Engineer: How does a nanobody grip a site where prolines and other hydrophobic side chains sit among acidic ones and exposed backbone? The target is a Peptidase A2 domain-containing protein from Bacillota, possibly a single domain of it.

Target sequence: MNLKLKYGLPFTTVVLTHKGKSLSFDNFLIDTGSASTIIAAEIAVELGLGPEPLDVIRKIRGVGGTEYVYEKHISKIQLGTKKLTQFKIQIGDMDYGFEIDGILGMDYLMKSKVVIDLENMILV

Starting nanobody: EVQLVESGGGLVQPGRSLTLSCAASGFTVSRYAVGWYRQAPGKQRELVAAILGRIYNYADSVKGRFTISRDNAKNSIYLQMNSLRPEDTALYYCAAQVTFEPMLYWGQGTQVTVSS

Here is the predicted structure of the unmutated complex.
């Protein structure tokens, strides 16, 4: 799986599937500094994962302020051949100053057992 | 004390519009997930629309016809219902999650009836 360097940061392609609808997204940031995998709200709503008042809501630490996310279980999240099903994701506004579809955090990276090879710019 | 008070329901003809209001007290609507549910006779209560921050969610059956909005100065949320159909006939409830616990506070509901 190839990494692409954008804005000095490693991006990759992720396929998200929820209740039979699958979409591919090229702007997923690999972020070992995030404990959680976060999906941009615009994408999540497109997949039928929009917010509901009964959803679990978390207050997360943001640089310069507080951000709120809601949690859903997505049917499947795939990075190449590595897939996790019924995976808990956080969903919120992504205000990074650049185009971003989401963040693969340590929860995904550890469970999927990926190796990040920055010398060759690949995931294995 | 958390309270949610709906208003604006009534009898309207198909194809017409109606605006529902929900006045909230005891919490700040801008900081929590808030929304509208509806329940038709003999059916389960269903989500109509919700807002969390700048994120909006709509049931497929109302998408493009209904708009949820928020007025932080009045601590209120609204549901603009356009192109109403007989199938939209229901008791409409405002709901909020105000404690970051998965528990909803509900209003008493306002009846919307779409009929000739």

Analyst: It has to cover the nonpolar surface without stranding polar groups. Initially, all three CDRs and some framework gather around target P53, while CDR2 reaches toward target Y70 and D93. Numbering is sequential along each chain, not an antibody scheme. Every structure and binding outcome here is computed, not measured.

Engineer: With the start as our template, meaning the best design so far, what does V34M/A50H/L104I do?

Analyst: Predicted binding is reduced. Binder A50 and L104 rest against target P53, which V34 only grazes. The variant has no reliable pose, so no single swap can be blamed.

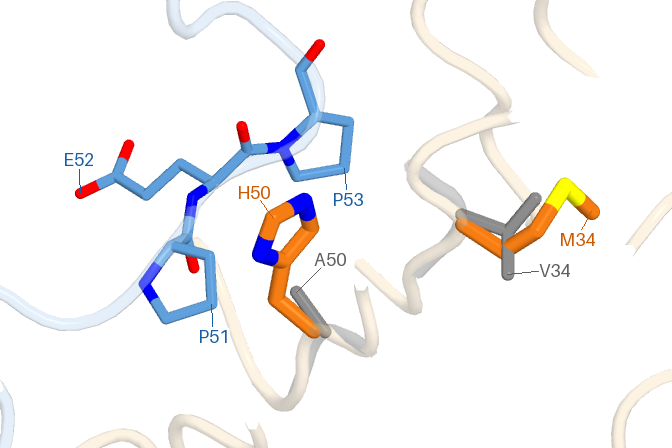
A50H and V34M overlaid on the earlier pose near target P51, E52 and P53, with old side chains gray, new ones orange and target residues blue. The close-ups each come from a single predicted structure, whose polar contacts are dashed; some don't hold up in repeat predictions, and the text doesn't count them.

Engineer: What about Q97N in CDR3?

Analyst: It is predicted to bind more tightly and becomes the template. Glutamine hydrogen-bonds to the backbone of target P53 and D55, while the shorter asparagine keeps only the P53 bond. Those contacts don't explain the gain.

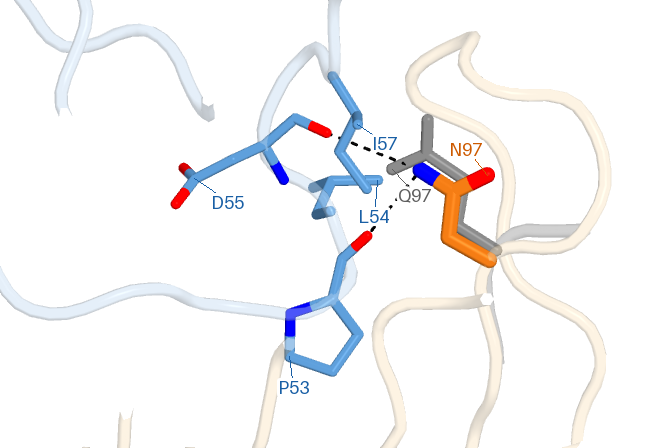
Q97N beside target P53, L54, D55 and I57.

Engineer: And N97Y at the same position?

Analyst: The calculation strongly disfavors it. The amide that bonds to target P53's backbone is gone, and no convincing pose emerges. A rigid aromatic ring may fit poorly against this loop.

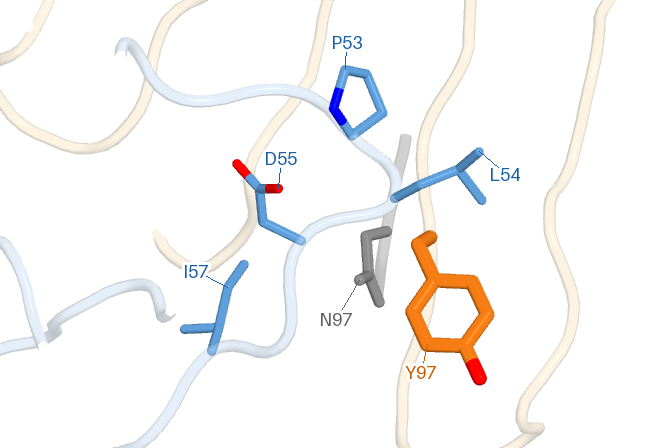
N97Y beside target P53, L54, D55 and I57.

Engineer: How does G35F in CDR1 fare?

Analyst: It is far less likely to bind, by the model. Binder G35 just brushes target P53. No dependable pose remains, perhaps because there is little room for a side chain.

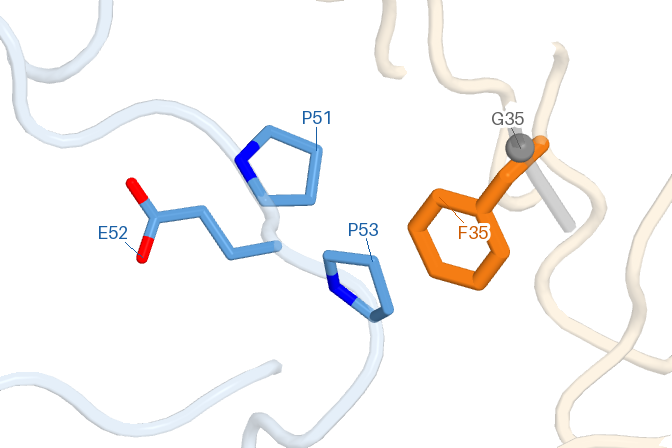
G35F near target P51, E52 and P53.

Engineer: P102M, in CDR3?

Analyst: Predicted binding is essentially unchanged, so the template keeps proline. Packing shifts from target L54 to V56, and binder N97 loses its bond to target P53, apparently an even trade.

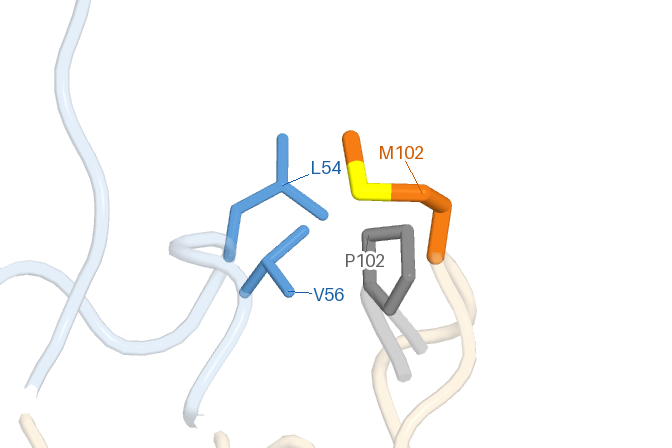
P102M with target L54 and V56.

Engineer: What happens with A33R in CDR1?

Analyst: That is expected to reduce affinity sharply. Alanine's methyl lies against target P53, whereas arginine yields no trustworthy pose. A long, charged side chain probably cannot reproduce that close nonpolar fit.

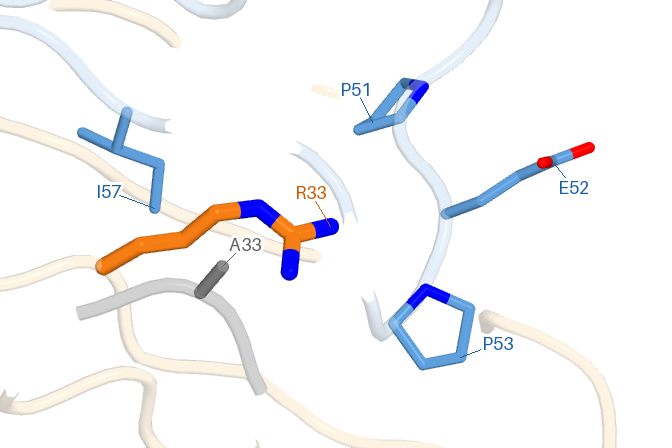
A33R near target P51, E52, P53 and I57.

Engineer: And A33K/I55L/N97T together?

Analyst: Predicted binding falls steeply, with no settled pose. The swaps alter binder contacts with target P53, plus I55's packing against target A41, P51, Y70 and G92. Lysine echoes A33R, but its effect isn't isolated.

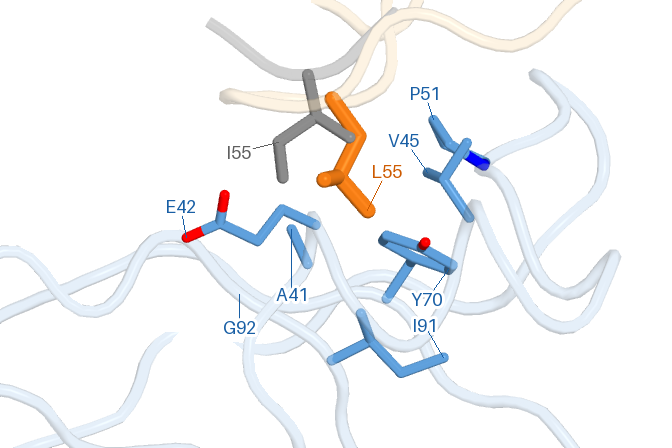
I55L overlaid on the earlier pose, near target A41, P51, Y70 and G92.

Engineer: What does N97D do?

Analyst: It is predicted to bind much more weakly and cannot be placed reliably. Aspartate matches asparagine's size but lacks its hydrogen-bond donor, and its charge may be unwelcome near target backbone carbonyls and D55.

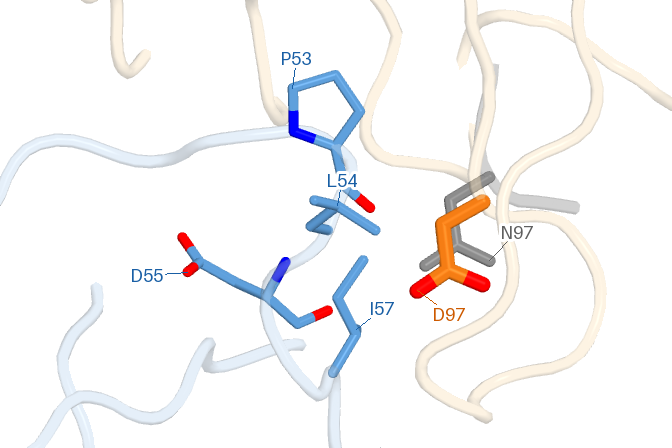
N97D beside target P53, L54, D55 and I57.

Engineer: And F100D, further along CDR3?

Analyst: Predicted binding is improved, and the swap joins the template. Phenylalanine lies against target I57 and Y68, while aspartate makes no lasting contact, and binder N97's bond to target P53 also goes. The contacts leave this gain unexplained.

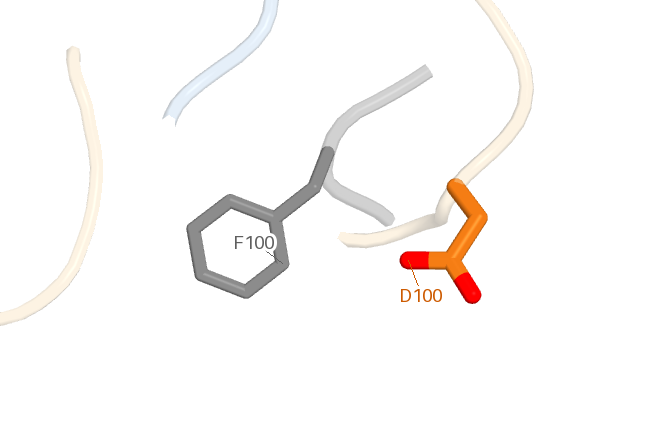
F100D, with the old binder laid onto the new pose and no target residue close enough to draw.

Engineer: How about G35M/I55Y/N57V?

Analyst: This variant is heavily disfavored by the calculation and has no credible pose. Valine removes binder N57's amide, which bonds to the target backbone around P51, and the other swaps add bulk near target P53 and A41. Any could contribute.

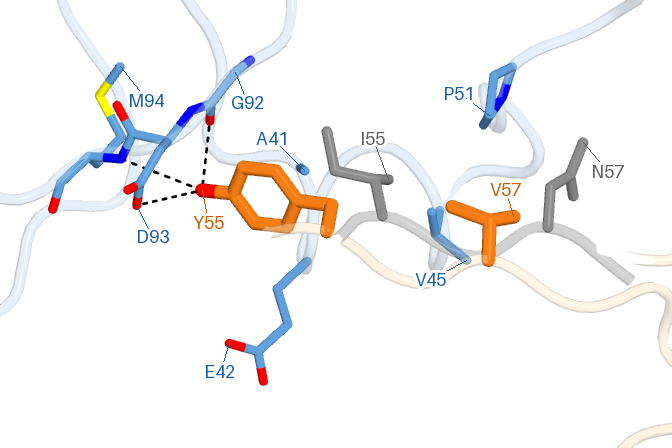
I55Y and N57V near target A41, V45, P51 and D93.

Engineer: L52E/R54Y/A96R?

Analyst: Expected affinity drops greatly, and the pose is unresolved. Binder L52's hydrophobic contact with target P51, I57 and Y70 gives way to a charge, tyrosine cannot keep R54's salt bridges to target D93 and D95, and arginine replaces an alanine bordering target P53. Their effects can't be separated.

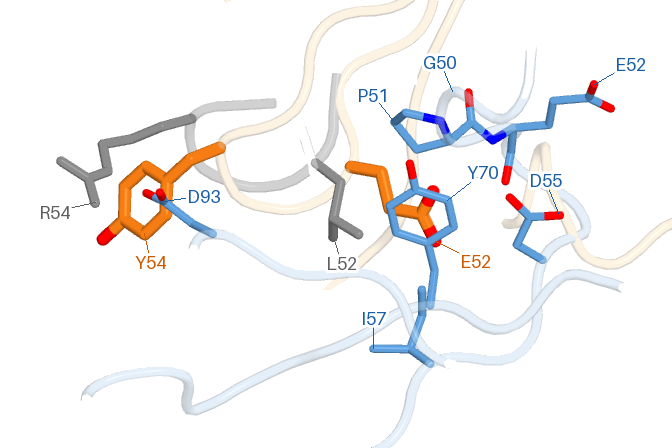
R54Y and L52E overlaid on the earlier pose, near target P51, I57, Y70 and D93.

Engineer: What comes of R54Q/N97R/L104T?

Analyst: Predicted binding stays about level, so the template stands. Binder R97 lies along target P53, D55, V56 and I57 and bonds to the L54 and D55 backbone, while binder T104 and Y37 add hydrogen bonds. Losing binder R54's salt bridges may offset that. Position 97 evidently can hold a long, flexible side chain in this combination.

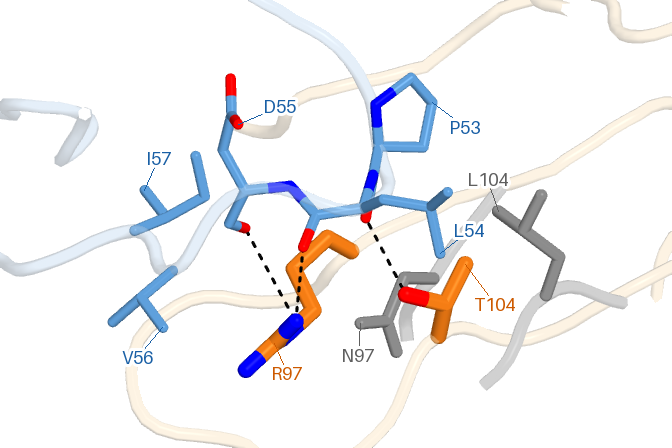
N97R and L104T along target P53 through I57.

Engineer: And A95T, at the base of CDR3?

Analyst: It is less likely to bind, by the model. Either residue only skims target P53, and binder N97 gains a bond to target D55's backbone, so the contacts offer no clear cause.

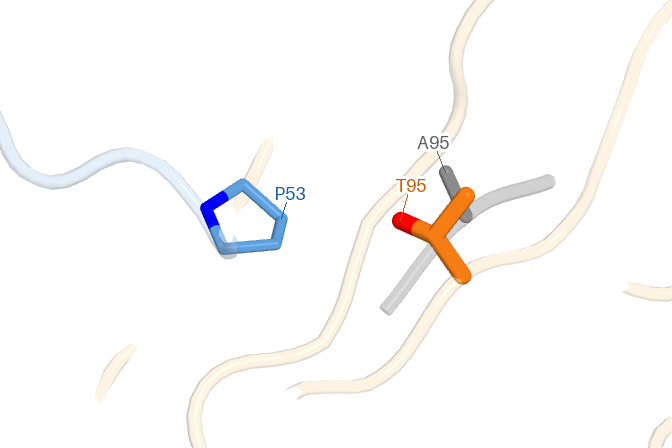
A95T near target P53.

Engineer: What about L52F/G53R/Y56T, all in CDR2?

Analyst: The set is expected to enhance affinity and is carried forward. Binder F52 keeps leucine's contacts and adds target Y68 and V69. Binder R53 forms salt bridges with target E67 and D93, where glycine had no stable contact, while T56 stays peripheral. Binder R31 and Y32 also engage target Y68 and I57, respectively. Broader packing and charge pairing plausibly help, though neither is isolated.

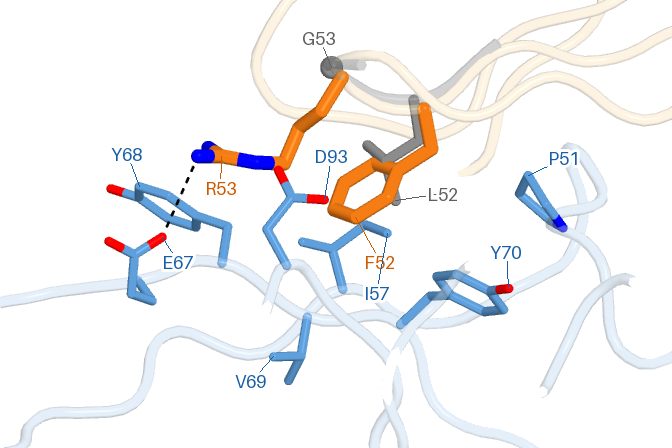
L52F and G53R with target I57, E67, Y68, V69, Y70 and D93.

Engineer: On that template, what does G35D do?

Analyst: Predicted binding is greatly reduced, with no reliable pose. Where glycine skirts target P53, aspartate would probably add crowding and bury a charge.

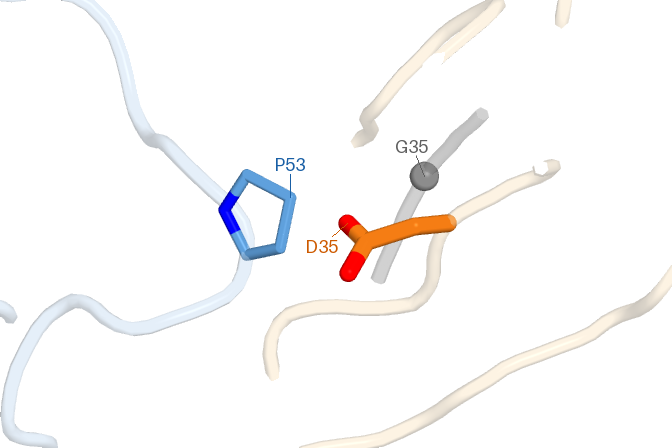
G35D near target P53.

Engineer: T99S, in CDR3?

Analyst: The calculation disfavors it. Threonine and serine alike make only glancing contact with target V56, so the interface doesn't show why the methyl matters.

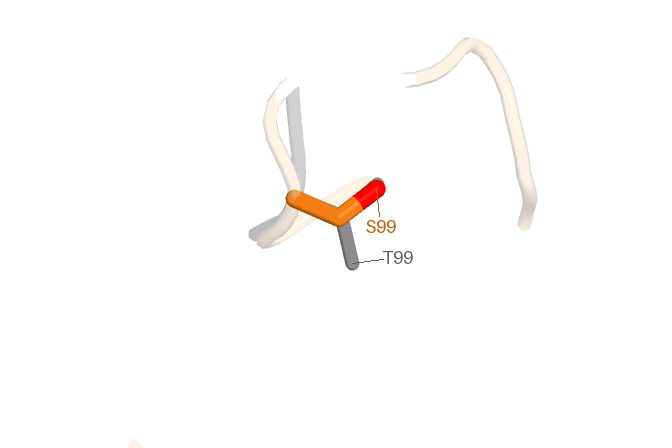
T99S, with no target residue close enough to draw.

Engineer: How does R31L/F52Y/N57S compare?

Analyst: It is predicted to bind more weakly. Binder S57 preserves asparagine's contacts, but L31 loses arginine's hold on target Y68. Binder Y52 bonds to that residue's backbone while giving up packing on target Y68 and V69. Binder R53's bridge to target E67 also disappears, along with some Y32 and P102 packing, so the cost may be shared.

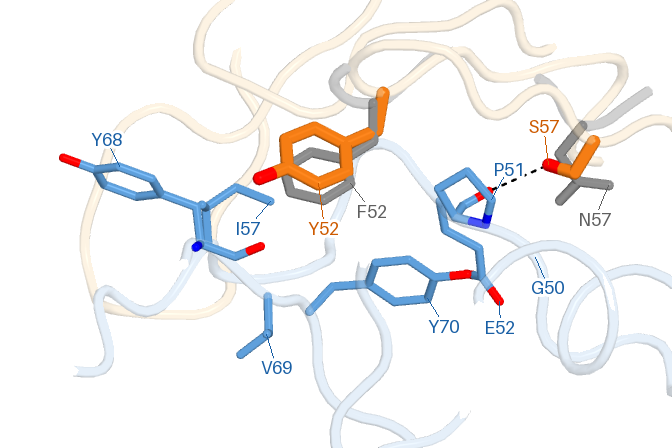
F52Y and N57S near target G50, P51, Y68 and Y70.

Engineer: And G35T?

Analyst: By the model, it is much less likely to bind. Threonine presses against target P53, but binder L47 and A50 lose target E52, and binder R31 loses its bond to target Y68. Filling this space seems to disturb the surrounding fit.

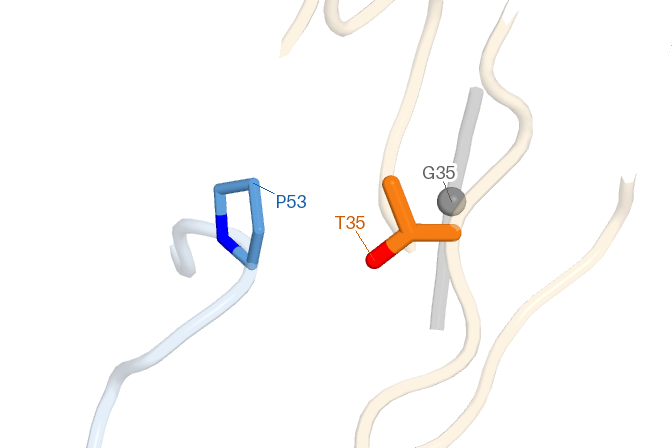
G35T near target P53.

Engineer: What about D100W?

Analyst: It is expected to reduce affinity. Both side chains scarcely reach target V56 and R58, yet with tryptophan, binder R31 and Y32 let go of target Y68 and I57. The effect may be indirect, through CDR1.

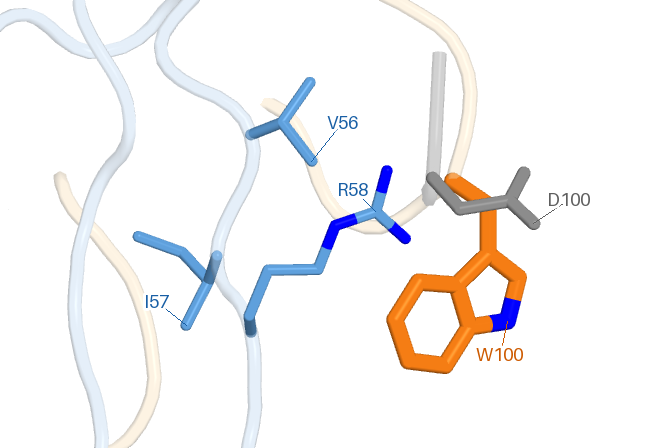
D100W near target V56, I57 and R58.

Engineer: Which design ranks highest overall?

Analyst: The one carrying L52F/G53R/Y56T/Q97N/F100D. Its predicted binding is far better than the start's, and its interface is modelled with confidence.

Final sequence: EVQLVESGGGLVQPGRSLTLSCAASGFTVSRYAVGWYRQAPGKQRELVAAIFRRITNYADSVKGRFTISRDNAKNSIYLQMNSLRPEDTALYYCAANVTDEPMLYWGQGTQVTVSS

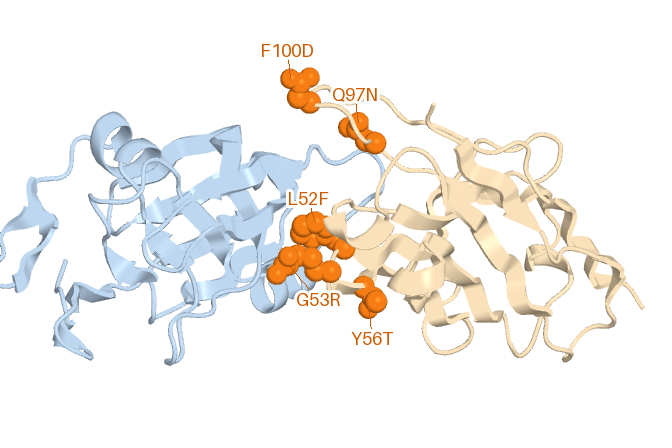
The final complex, with the target pale blue, the binder pale orange and side chains that differ from the start as orange spheres.

Engineer: So what does this target want from a binder?

Analyst: The predictions favor a close cradle for target P53: small residues at binder 33, 35 and 50, surrounded by Y37, L47 and L104. Binder N57 and N97 hydrogen-bond to the same loop's backbone, and asparagine is preferred at 97 over glutamine, tyrosine or aspartate.

In CDR2, they favor hydrophobic F52 and I55 around target P51, with the ring reaching target Y68 through Y70, and arginines at binder 53 and 54 facing the acidic patch of target E67 and D93. Support for these comes from contacts and combined swaps. At the edge, binder T99 and D100 are preferred despite little contact, and R31 holds target Y68.

They argue against replacing binder G35, putting a long cation at 33 or threonine at 95, and placing a large aromatic at 100. Extra contacts alone do not ensure better predicted binding.